The target is the quercetin 2,3-dioxygenase C-terminal cupin domain-containing protein from Chromobacteriaceae.

Target sequence: MNTDNVVALITPGPQRHLARFHIALGDPSLIYGQQDIASITFRREGNELALYHMALGISETRRIVLPGDEIQLQVDSKMLLIIVRAVSATHVLIDA

Starting antibody Fv, numbered sequentially along each chain: VH: QVQLQQSGAELVRPGASVTLSCKASGYTYPYFTIHWVKQTPVHGLEWIGTIIIDYGISAYNQKFKGKAILTAGKSSSTAYMELRSLTSEDSAVYYCTGFDRPIIYWGQGTLVTVSA VL: DVVMTQTPLSLPVSLGDQASISCRSSQSLRSLNGVSFVHWYLQKPGQSPNLLIYKTSNRASGVPDRFSGSGSGTDFTLKISRVEAEDLGVYFCSQAQIAPMTFGGGTKLEIK

Predicted structure:
């Protein structure tokens, strides 16, 4: 698997345990399901932080997010929890 | 603009394998994804699986695991689908499709006929 | 799998009639921002599916405003306000939100 443009690979973790990811703004991160390959990208848009979610490689949504936000994304038949912890000029810190 | 060009019709014998191709151009998203869709009169449109062309990373409809193998050539921007152990049930038109916001593009389709 | 149940299977019309096609999903379709990724296609003989409506209600480029889409949750509808000869063919709904991606069985719009 070539990961040259992937900052983080996010998979559902063990029950009740979240992993911490430090993701460059603007760089897509892959989320692997069994039948779904999704991605998320965090972008600074003006004074706002936007989360782009591409489900199935074909279904894109956008939402403005803030530190402290809890975001649920559909991956296959399951929900992935993402918690936005902090954002800097270049990176976002999340638990997923 | 994205363009998807598929390989030509195939007439093949049961038990053989065939590889179909879908050449993509005009995309810039690094995780641009090609989906393969089967169409028959009996079952309608069925999604087979997906592949990220530039990385060769794929996922499959569980129904088609073992039947279809998805690969890609990054330098040629081409997605490939191998159909294994062909039977008459594999006779269909196969499409590739991909998304470039906000448009869903479809290739022209490839007819596969499996005949003894 | 999300089953997309499309009705009717055949819809005979006269030119100028209103046409309505229903698509029902076996489970509620919601995305991150509440939009449902239900798409409508028209397929004419010998052609690939052509996108008409994306994300429930958005007309694709070049699609006349006599086509409209609506719906939420599990119930989705495509309407044609005044059918023209160029509108004849097979219509498919699809959901592209929850893997595996699935399609309705099709509705043939034809002249009675």
């Amino acid at each position: 698997m070539n990961t040259d443009n992937v900052v983080a690979l996010i998979t559902p973790g063990p029950q009740r345990h979240l992993a911490r990811f430090h993701i460059a703004l603007g760089d897509p991160s892959l989320i692997y399901g069994q039948q779904d390959i999704a991605s998320i990208t965090f972008r600074r848009e003006g004074n706002e932080l936007a989360l782009y979610h591409m489900a199935l490689g074909i279904s894109e949504t956008r939402r403005i997010v803030l530190p402290g936000d809890e975001i649920q994304l559909q991956v296959d038949s399951k929900m992935l929890l993402i918690i936005v912890r902090a954002v800097s000029a270049t990176h976002v810190l999340i638990d997923a | 603009q994205v363009q998807l060009q598929q390989s030509g019709a195939e007439l093949v014998r049961p038990g053989a394998s065939v590889t179909l191709s879908c050449k993509a151009s005009g995309y810039t998203y690094p995780y641009f994804t090609i989906h393969w869709v089967k169409q028959t009169p009996v079952h309608g449109l069925e999604w087979i699986g997906t592949i990220i062309i530039d990385y060769g990373i794929s996922a499959y409809n569980q129904k088609f695991k073992g039947k279809a193998i998805l690969t890609a050539g990054k330098s040629s921007s081409t997605a490939y689908m191998e159909l294994r152990s062909l039977t008459s049930e594999d006779s269909a038109v196969y499409y590739c499709t991909g998304f470039d916001r906000p448009i869903i593009y479809w290739g022209q389709g490839t007819l596969v006929t499996v005949s003894a | 799998d999300v089953v997309m149940t499309q009705t009717p299977l055949s819809l005979p019309v006269s030119l100028g009639d209103q046409a309505s096609i229903s698509c029902r999903s076996s489970q509620s379709l919601r995305s991150l921002n509440g939009v449902s990724f239900v798409h409508w296609y028209l397929q004419k003989p010998g052609q690939s599916p052509n996108l008409l409506i994306y994300k429930t209600s958005n007309r694709a480029s070049g699609v006349p405003d006599r086509f409209s889409g609506s719906g939420s949750g599990t119930d989705f509808t495509l309407k044609i306000s005044r059918v023209e000869a160029e509108d004849l063919g097979v219509y498919f709904c699809s959901q592209a939100q929850i893997a595996p991606m699935t399609f309705g069985g099709g509705t043939k719009l034809e002249i009675k």

Every structure and outcome here comes from computational prediction, and nothing has been measured at the bench.

## Design 1: heavy Phe99Asp

Heavy Phe99, in CDR-H3, lies against target Met54 and Ile58. With aspartate there, predicted binding is sharply reduced, and the complex cannot be modelled reliably. The likely cost is losing a ring from a hydrophobic patch and bringing a negative charge near target Glu60.

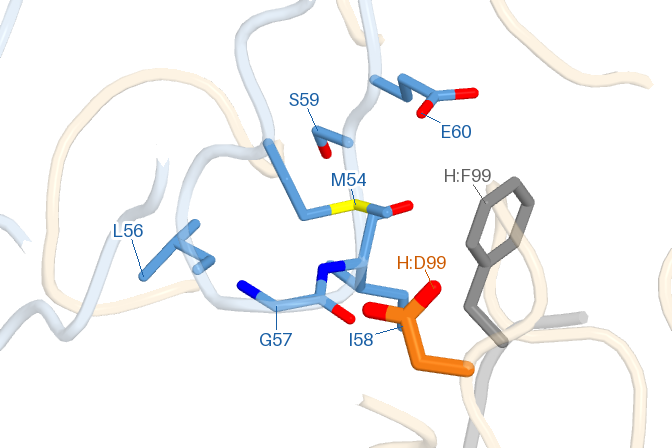
Heavy Phe99Asp is overlaid on the parent's pose near target Met54, Ile58 and Glu60, with the old side chain gray, the new one orange and target residues blue. Throughout, dashed lines are the polar contacts of just the one model drawn; the description keeps to bonds found in a majority of the models.

## Design 2: light Lys55Leu

Light Lys55, in CDR-L2, only grazes target Glu60. Leucine leaves predicted binding essentially unchanged, so the parent stays. It brushes target Ser59 and Glu60, and the lysine's charge probably contributes little at this margin.

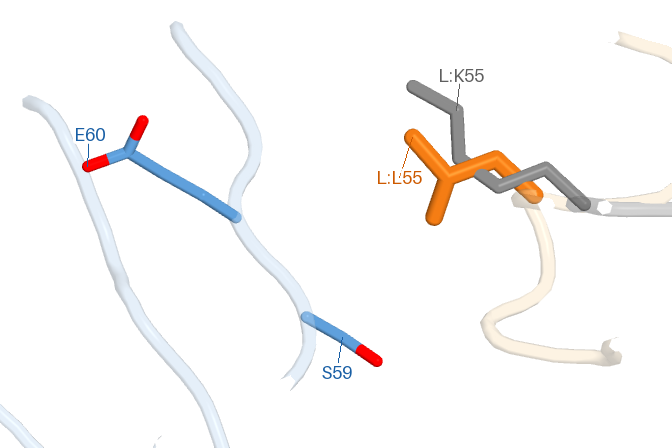
Light Lys55Leu is shown with target Ser59 and Glu60.

## Design 3: heavy Thr33Leu

In CDR-H1, heavy Thr33 rests on target Gly57. The leucine design ranks level with the parent and is not kept. The longer side chain also reaches target Ile37 and Leu56, but heavy Ile57 loses Ile37, so one contact may simply replace another.

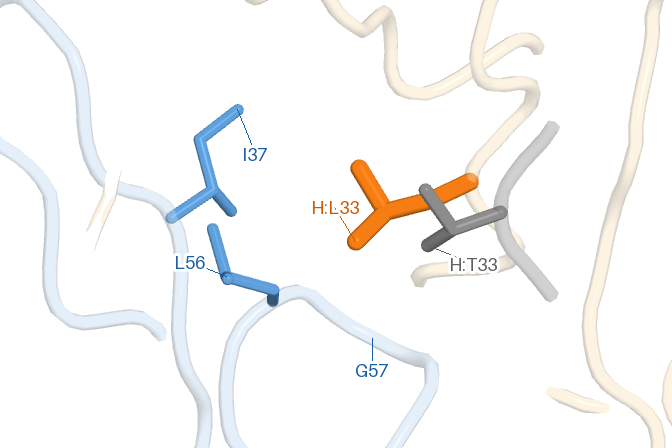
Heavy Thr33Leu is shown with target Ile37, Leu56 and Gly57.

## Design 4: heavy Tyr55Thr

Heavy Tyr55, in CDR-H2, has no consistent contact with the target. The modelled interaction is about as strong with threonine, and the parent stands. Threonine makes no lasting contact either, suggesting that this position lies outside the working interface.

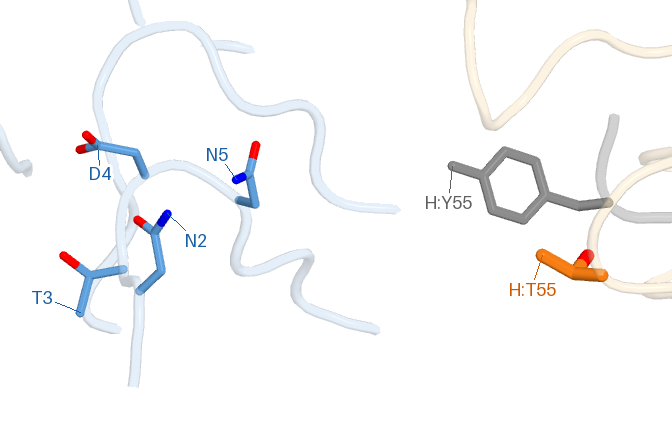
Heavy Tyr55Thr is shown near target Asn2, Thr3, Asp4 and Asn5.

## Design 5: light Ala99Phe

Light Ala99, in CDR-L3, sits against target Gln35 and Asp36. Phenylalanine is predicted to weaken binding greatly. No dependable pose emerges, plausibly because a ring cannot fit where a methyl group already meets the target.

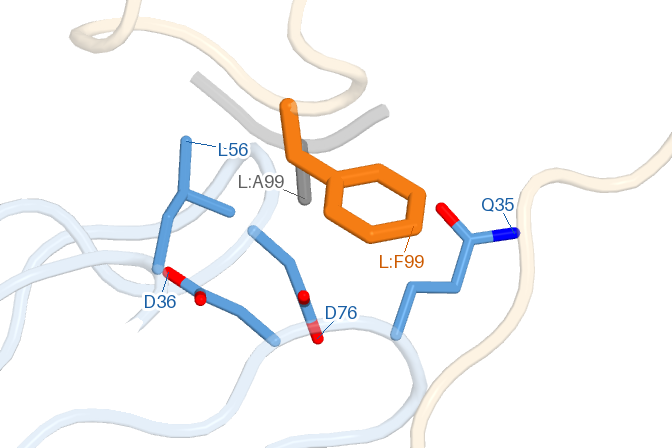
Light Ala99Phe is shown with target Gln35, Asp36, Leu56 and Asp76.

## Design 6: light Phe37Tyr + light Ala99Ile

Light Phe37, in CDR-L1, covers target Ser59, Glu60 and Thr61, while light Ala99 meets target Gln35 and Asp36. The pair ranks far worse, and its placement on the target is uncertain. Crowding at light 99 would agree with design 5, but the added hydroxyl at light 37 could also be responsible.

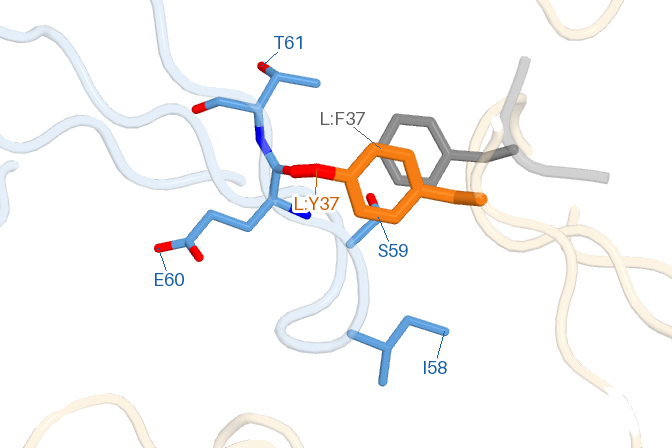
Light Phe37Tyr is shown with target Ile58, Ser59, Glu60 and Thr61.

## Design 7: heavy Tyr31Leu

Heavy Tyr31, in CDR-H1, contacts target Pro28 and Leu30 and hydrogen-bonds to the Pro28 backbone. Predicted binding is improved with leucine, and this design becomes the parent. Leucine gives up the hydrogen bond but keeps both nonpolar contacts, and heavy Trp47 gains target Leu56. A smaller aliphatic side chain may let the heavy chain seat better.

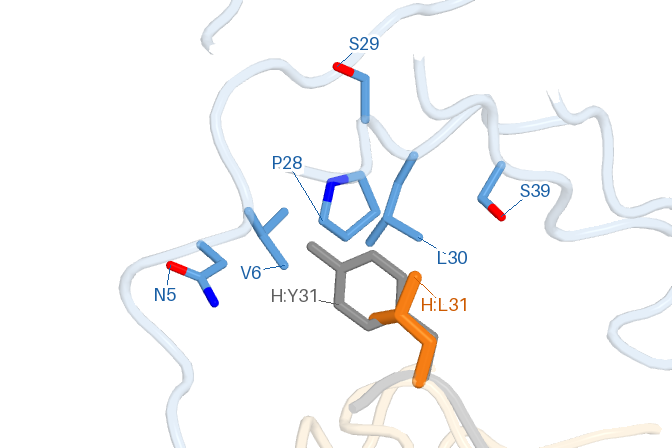
Heavy Tyr31Leu is shown with target Pro28, Ser29 and Leu30.

## Design 8: heavy Leu31Phe

The new heavy Leu31 leans on target Pro28 and Leu30. Phenylalanine ranks worse, so leucine stays. The ring adds target Val6, Ser29 and Ser39, yet heavy Trp47 loses target Leu56 and heavy Ile57 loses target Ile37. Both aromatics trail leucine here, perhaps because their bulk shifts the packing elsewhere.

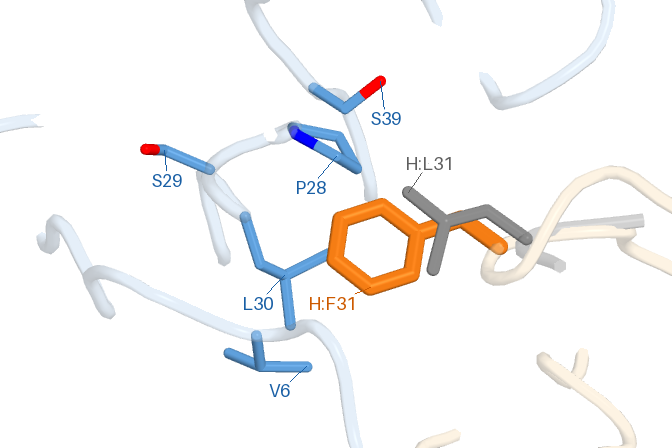
Heavy Leu31Phe is shown with target Val6, Pro28, Ser29, Leu30 and Ser39.

## Design 9: heavy Pro102Asn

Heavy Pro102, in CDR-H3, makes no persistent contact with the target. The modelled interaction gets much weaker with asparagine, and the mutation is dropped. Asparagine also stays clear of the target, but heavy Thr33, Trp47 and Phe99 lose target Gly57, Leu56 and Met54, respectively. Proline restricts the backbone, so it probably holds the loop in a useful shape.

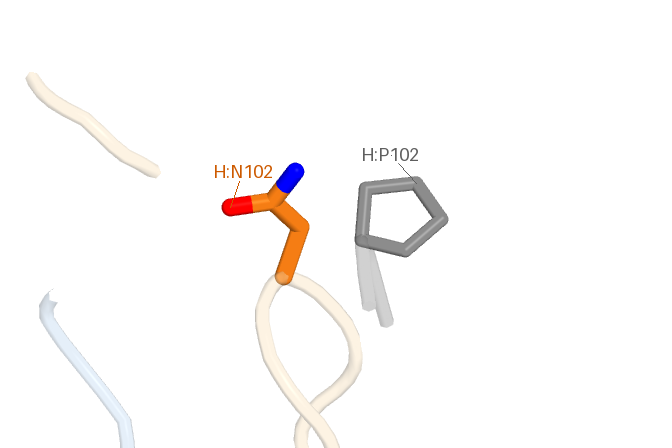
Heavy Pro102Asn is shown, with no target residue close enough to draw.

## Design 10: light Ala96Ile

Light Ala96, in CDR-L3, hydrogen-bonds through its backbone to target Ser59. Isoleucine ranks far below the parent. It touches target Ile58 and Ser59, but the hydrogen bond disappears, as do heavy-chain contacts with target Leu30, Ile37 and Leu56. Branching so close to the backbone may disturb the way the Fv sits.

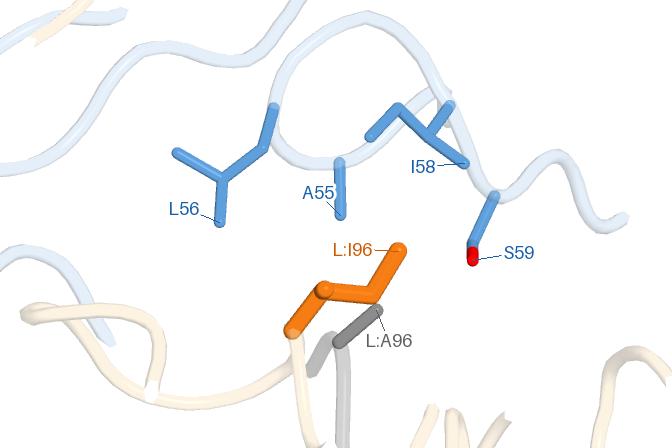
Light Ala96Ile is shown with target Ala55, Leu56, Ile58 and Ser59.

## Design 11: heavy Leu31Phe + heavy Ile52Val

Heavy Leu31 touches target Pro28 and Leu30, and heavy Ile52, in CDR-H2, also meets Leu30. Together the mutations are predicted to weaken binding, and neither is kept. Phenylalanine spreads onto target Val7 and Ser29, valine contacts target Ile37 instead of Leu30, and heavy Trp47 again loses target Leu56. Leu31Phe alone already ranks worse, so valine offers no evident rescue.

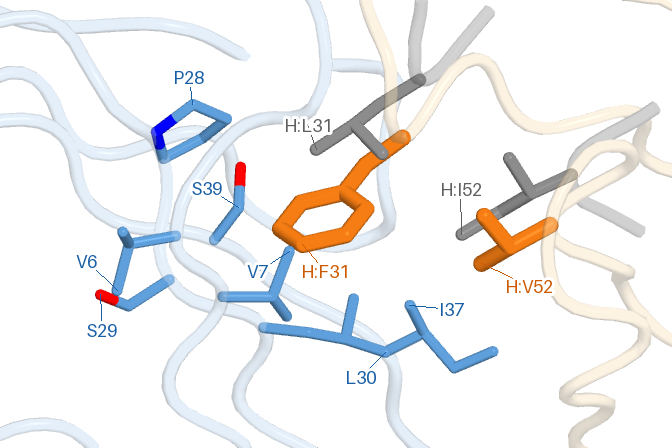
Heavy Leu31Phe + heavy Ile52Val is shown with target Val7, Pro28, Ser29, Leu30 and Ile37.

## Design 12: heavy Phe99Tyr + light Ser31Asn

Heavy Phe99 lies on target Met54 and Ile58, while light Ser31, in CDR-L1, only skims target Thr61. The modelled interaction gets stronger, and both mutations pass into the new parent. Tyrosine keeps Ile58 but leaves Met54, and asparagine settles against Thr61. Light Phe37 and Gln97 gain target Ile58 and Ser59, respectively, although light Ala96 loses its hydrogen bond. A closer fit along this strand may explain the gain, but neither mutation can be credited alone.

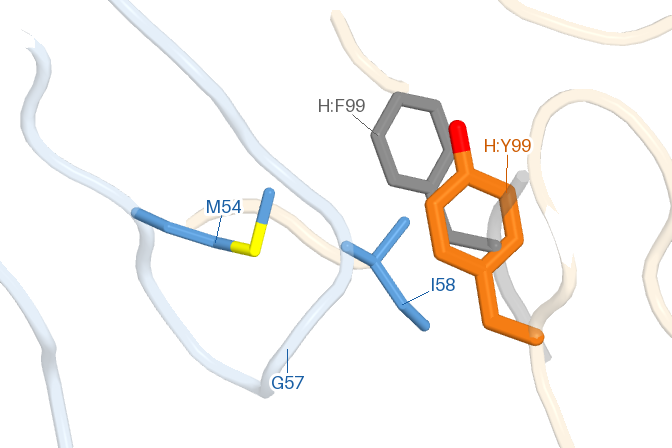
Heavy Phe99Tyr is shown with target Met54, Gly57 and Ile58.

## Design 13: light Ala96Leu

In this parent, light Ala96 rests against target Ile58. Predicted binding is about the same with leucine, so alanine is retained. Leucine touches the same residue and leaves other contacts intact. It may be easier to accommodate than isoleucine because it branches farther out, though this parent also has no Ser59 hydrogen bond to lose here.

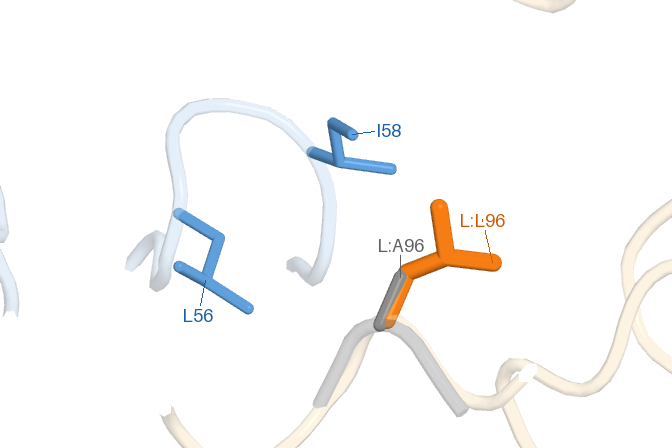
Light Ala96Leu is shown with target Leu56 and Ile58.

## Design 14: heavy Tyr99Trp

Heavy Tyr99 contacts target Ile58. Tryptophan ranks much worse, and tyrosine stays. The indole reaches target Met54 and Glu60 as well as Ile58, but light Leu32 comes away from target Thr61 and Arg63. The site seems sized for one ring, with a larger group displacing the light chain.

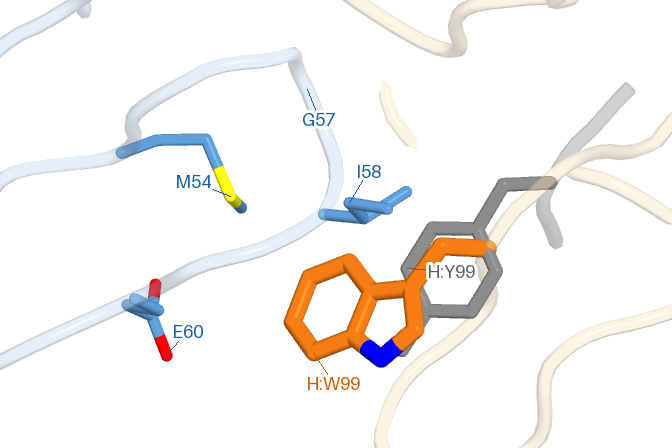
Heavy Tyr99Trp is shown with target Met54, Gly57, Ile58 and Glu60.

## Design 15: heavy Ser58Tyr

Heavy Ser58, in CDR-H2, has only a glancing contact with target Ile37. With tyrosine, predicted binding is greatly reduced. The ring likewise just grazes Ile37, while light Leu32 loses target Arg63 and light Gln97 loses target Ser59. The local contacts do not explain so large a drop.

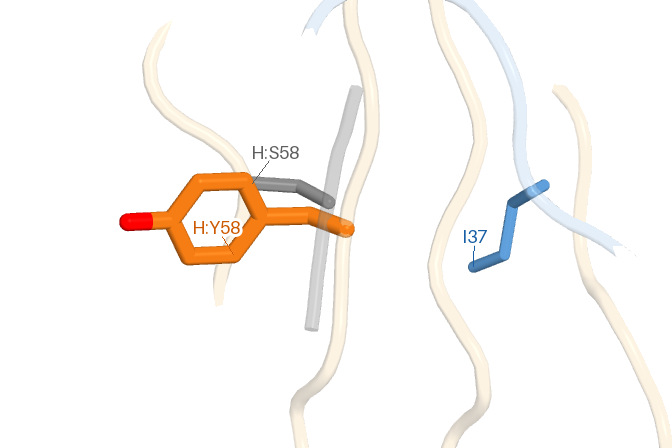
Heavy Ser58Tyr is shown with target Ile37.

## Design 16: heavy His35Lys + light Ala96Tyr

Heavy His35, in CDR-H1, lies against target Leu56 and hydrogen-bonds to its backbone, and light Ala96 touches target Ile58. The combination is predicted to weaken binding severely, with no trustworthy pose. Burying a charge beside Leu56 or crowding Ile58 with a ring could each be the cause.

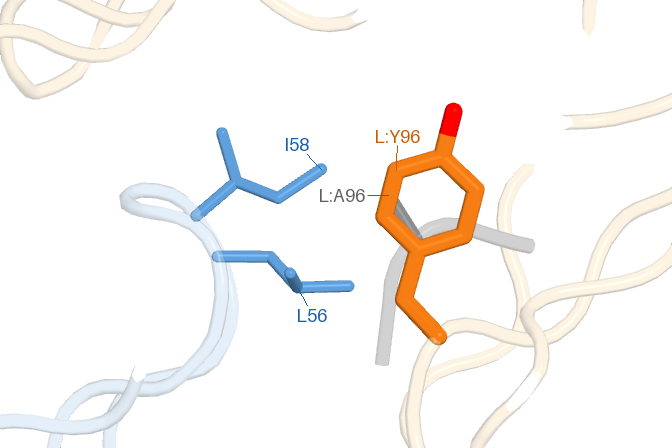
Light Ala96Tyr is shown with target Leu56 and Ile58.

## What the target wants

The best overall is design 12, which carries heavy Tyr31Leu + heavy Phe99Tyr + light Ser31Asn. It ranks far better than the starting antibody, and its interface is predicted with confidence.

Final sequence: VH: QVQLQQSGAELVRPGASVTLSCKASGYTYPLFTIHWVKQTPVHGLEWIGTIIIDYGISAYNQKFKGKAILTAGKSSSTAYMELRSLTSEDSAVYYCTGYDRPIIYWGQGTLVTVSA VL: DVVMTQTPLSLPVSLGDQASISCRSSQSLRNLNGVSFVHWYLQKPGQSPNLLIYKTSNRASGVPDRFSGSGSGTDFTLKISRVEAEDLGVYFCSQAQIAPMTFGGGTKLEIK

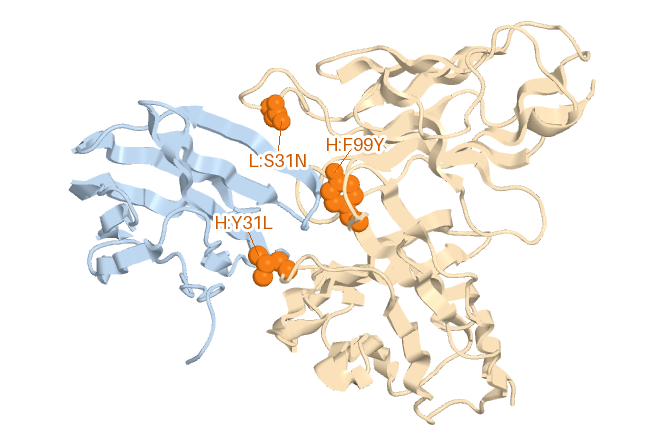
The final complex is shown with the target pale blue, the binder pale orange and the side chains that differ from the start as orange spheres.

The predictions favor close, mostly nonpolar packing around target Leu56 and Ile58. Heavy His35 bonds to the Leu56 backbone, while heavy Trp47, light Ala99 and light Met101 gather around that residue. Ile58 meets light Phe37, light Ala96 and heavy 99, where a single aromatic ring does much better than aspartate or tryptophan. Farther along, light Asn31, Leu32 and Asn33 cover target Thr61 to Arg63, with the benefit of Asn31 seen only alongside heavy Tyr99.

On the other side, target Pro28 and Leu30 favor leucine over an aromatic at heavy 31, and heavy Ile52 and Ile57 provide aliphatic cover for target Leu30, Tyr32 and Ile37. Target Gln35 and Asp36 meet small residues, heavy Ala59 and light Ala99, and the backbone of heavy Gln62 bonds to Gln35.

The models argue for keeping heavy Pro102 and for avoiding bulk at light 99, tyrosine at heavy 58 and isoleucine at light 96. The substitutions tried at heavy 33, heavy 55 and light 55 make little predicted difference. Above all, a larger side chain that touches more of this target often ranks worse when contacts elsewhere give way.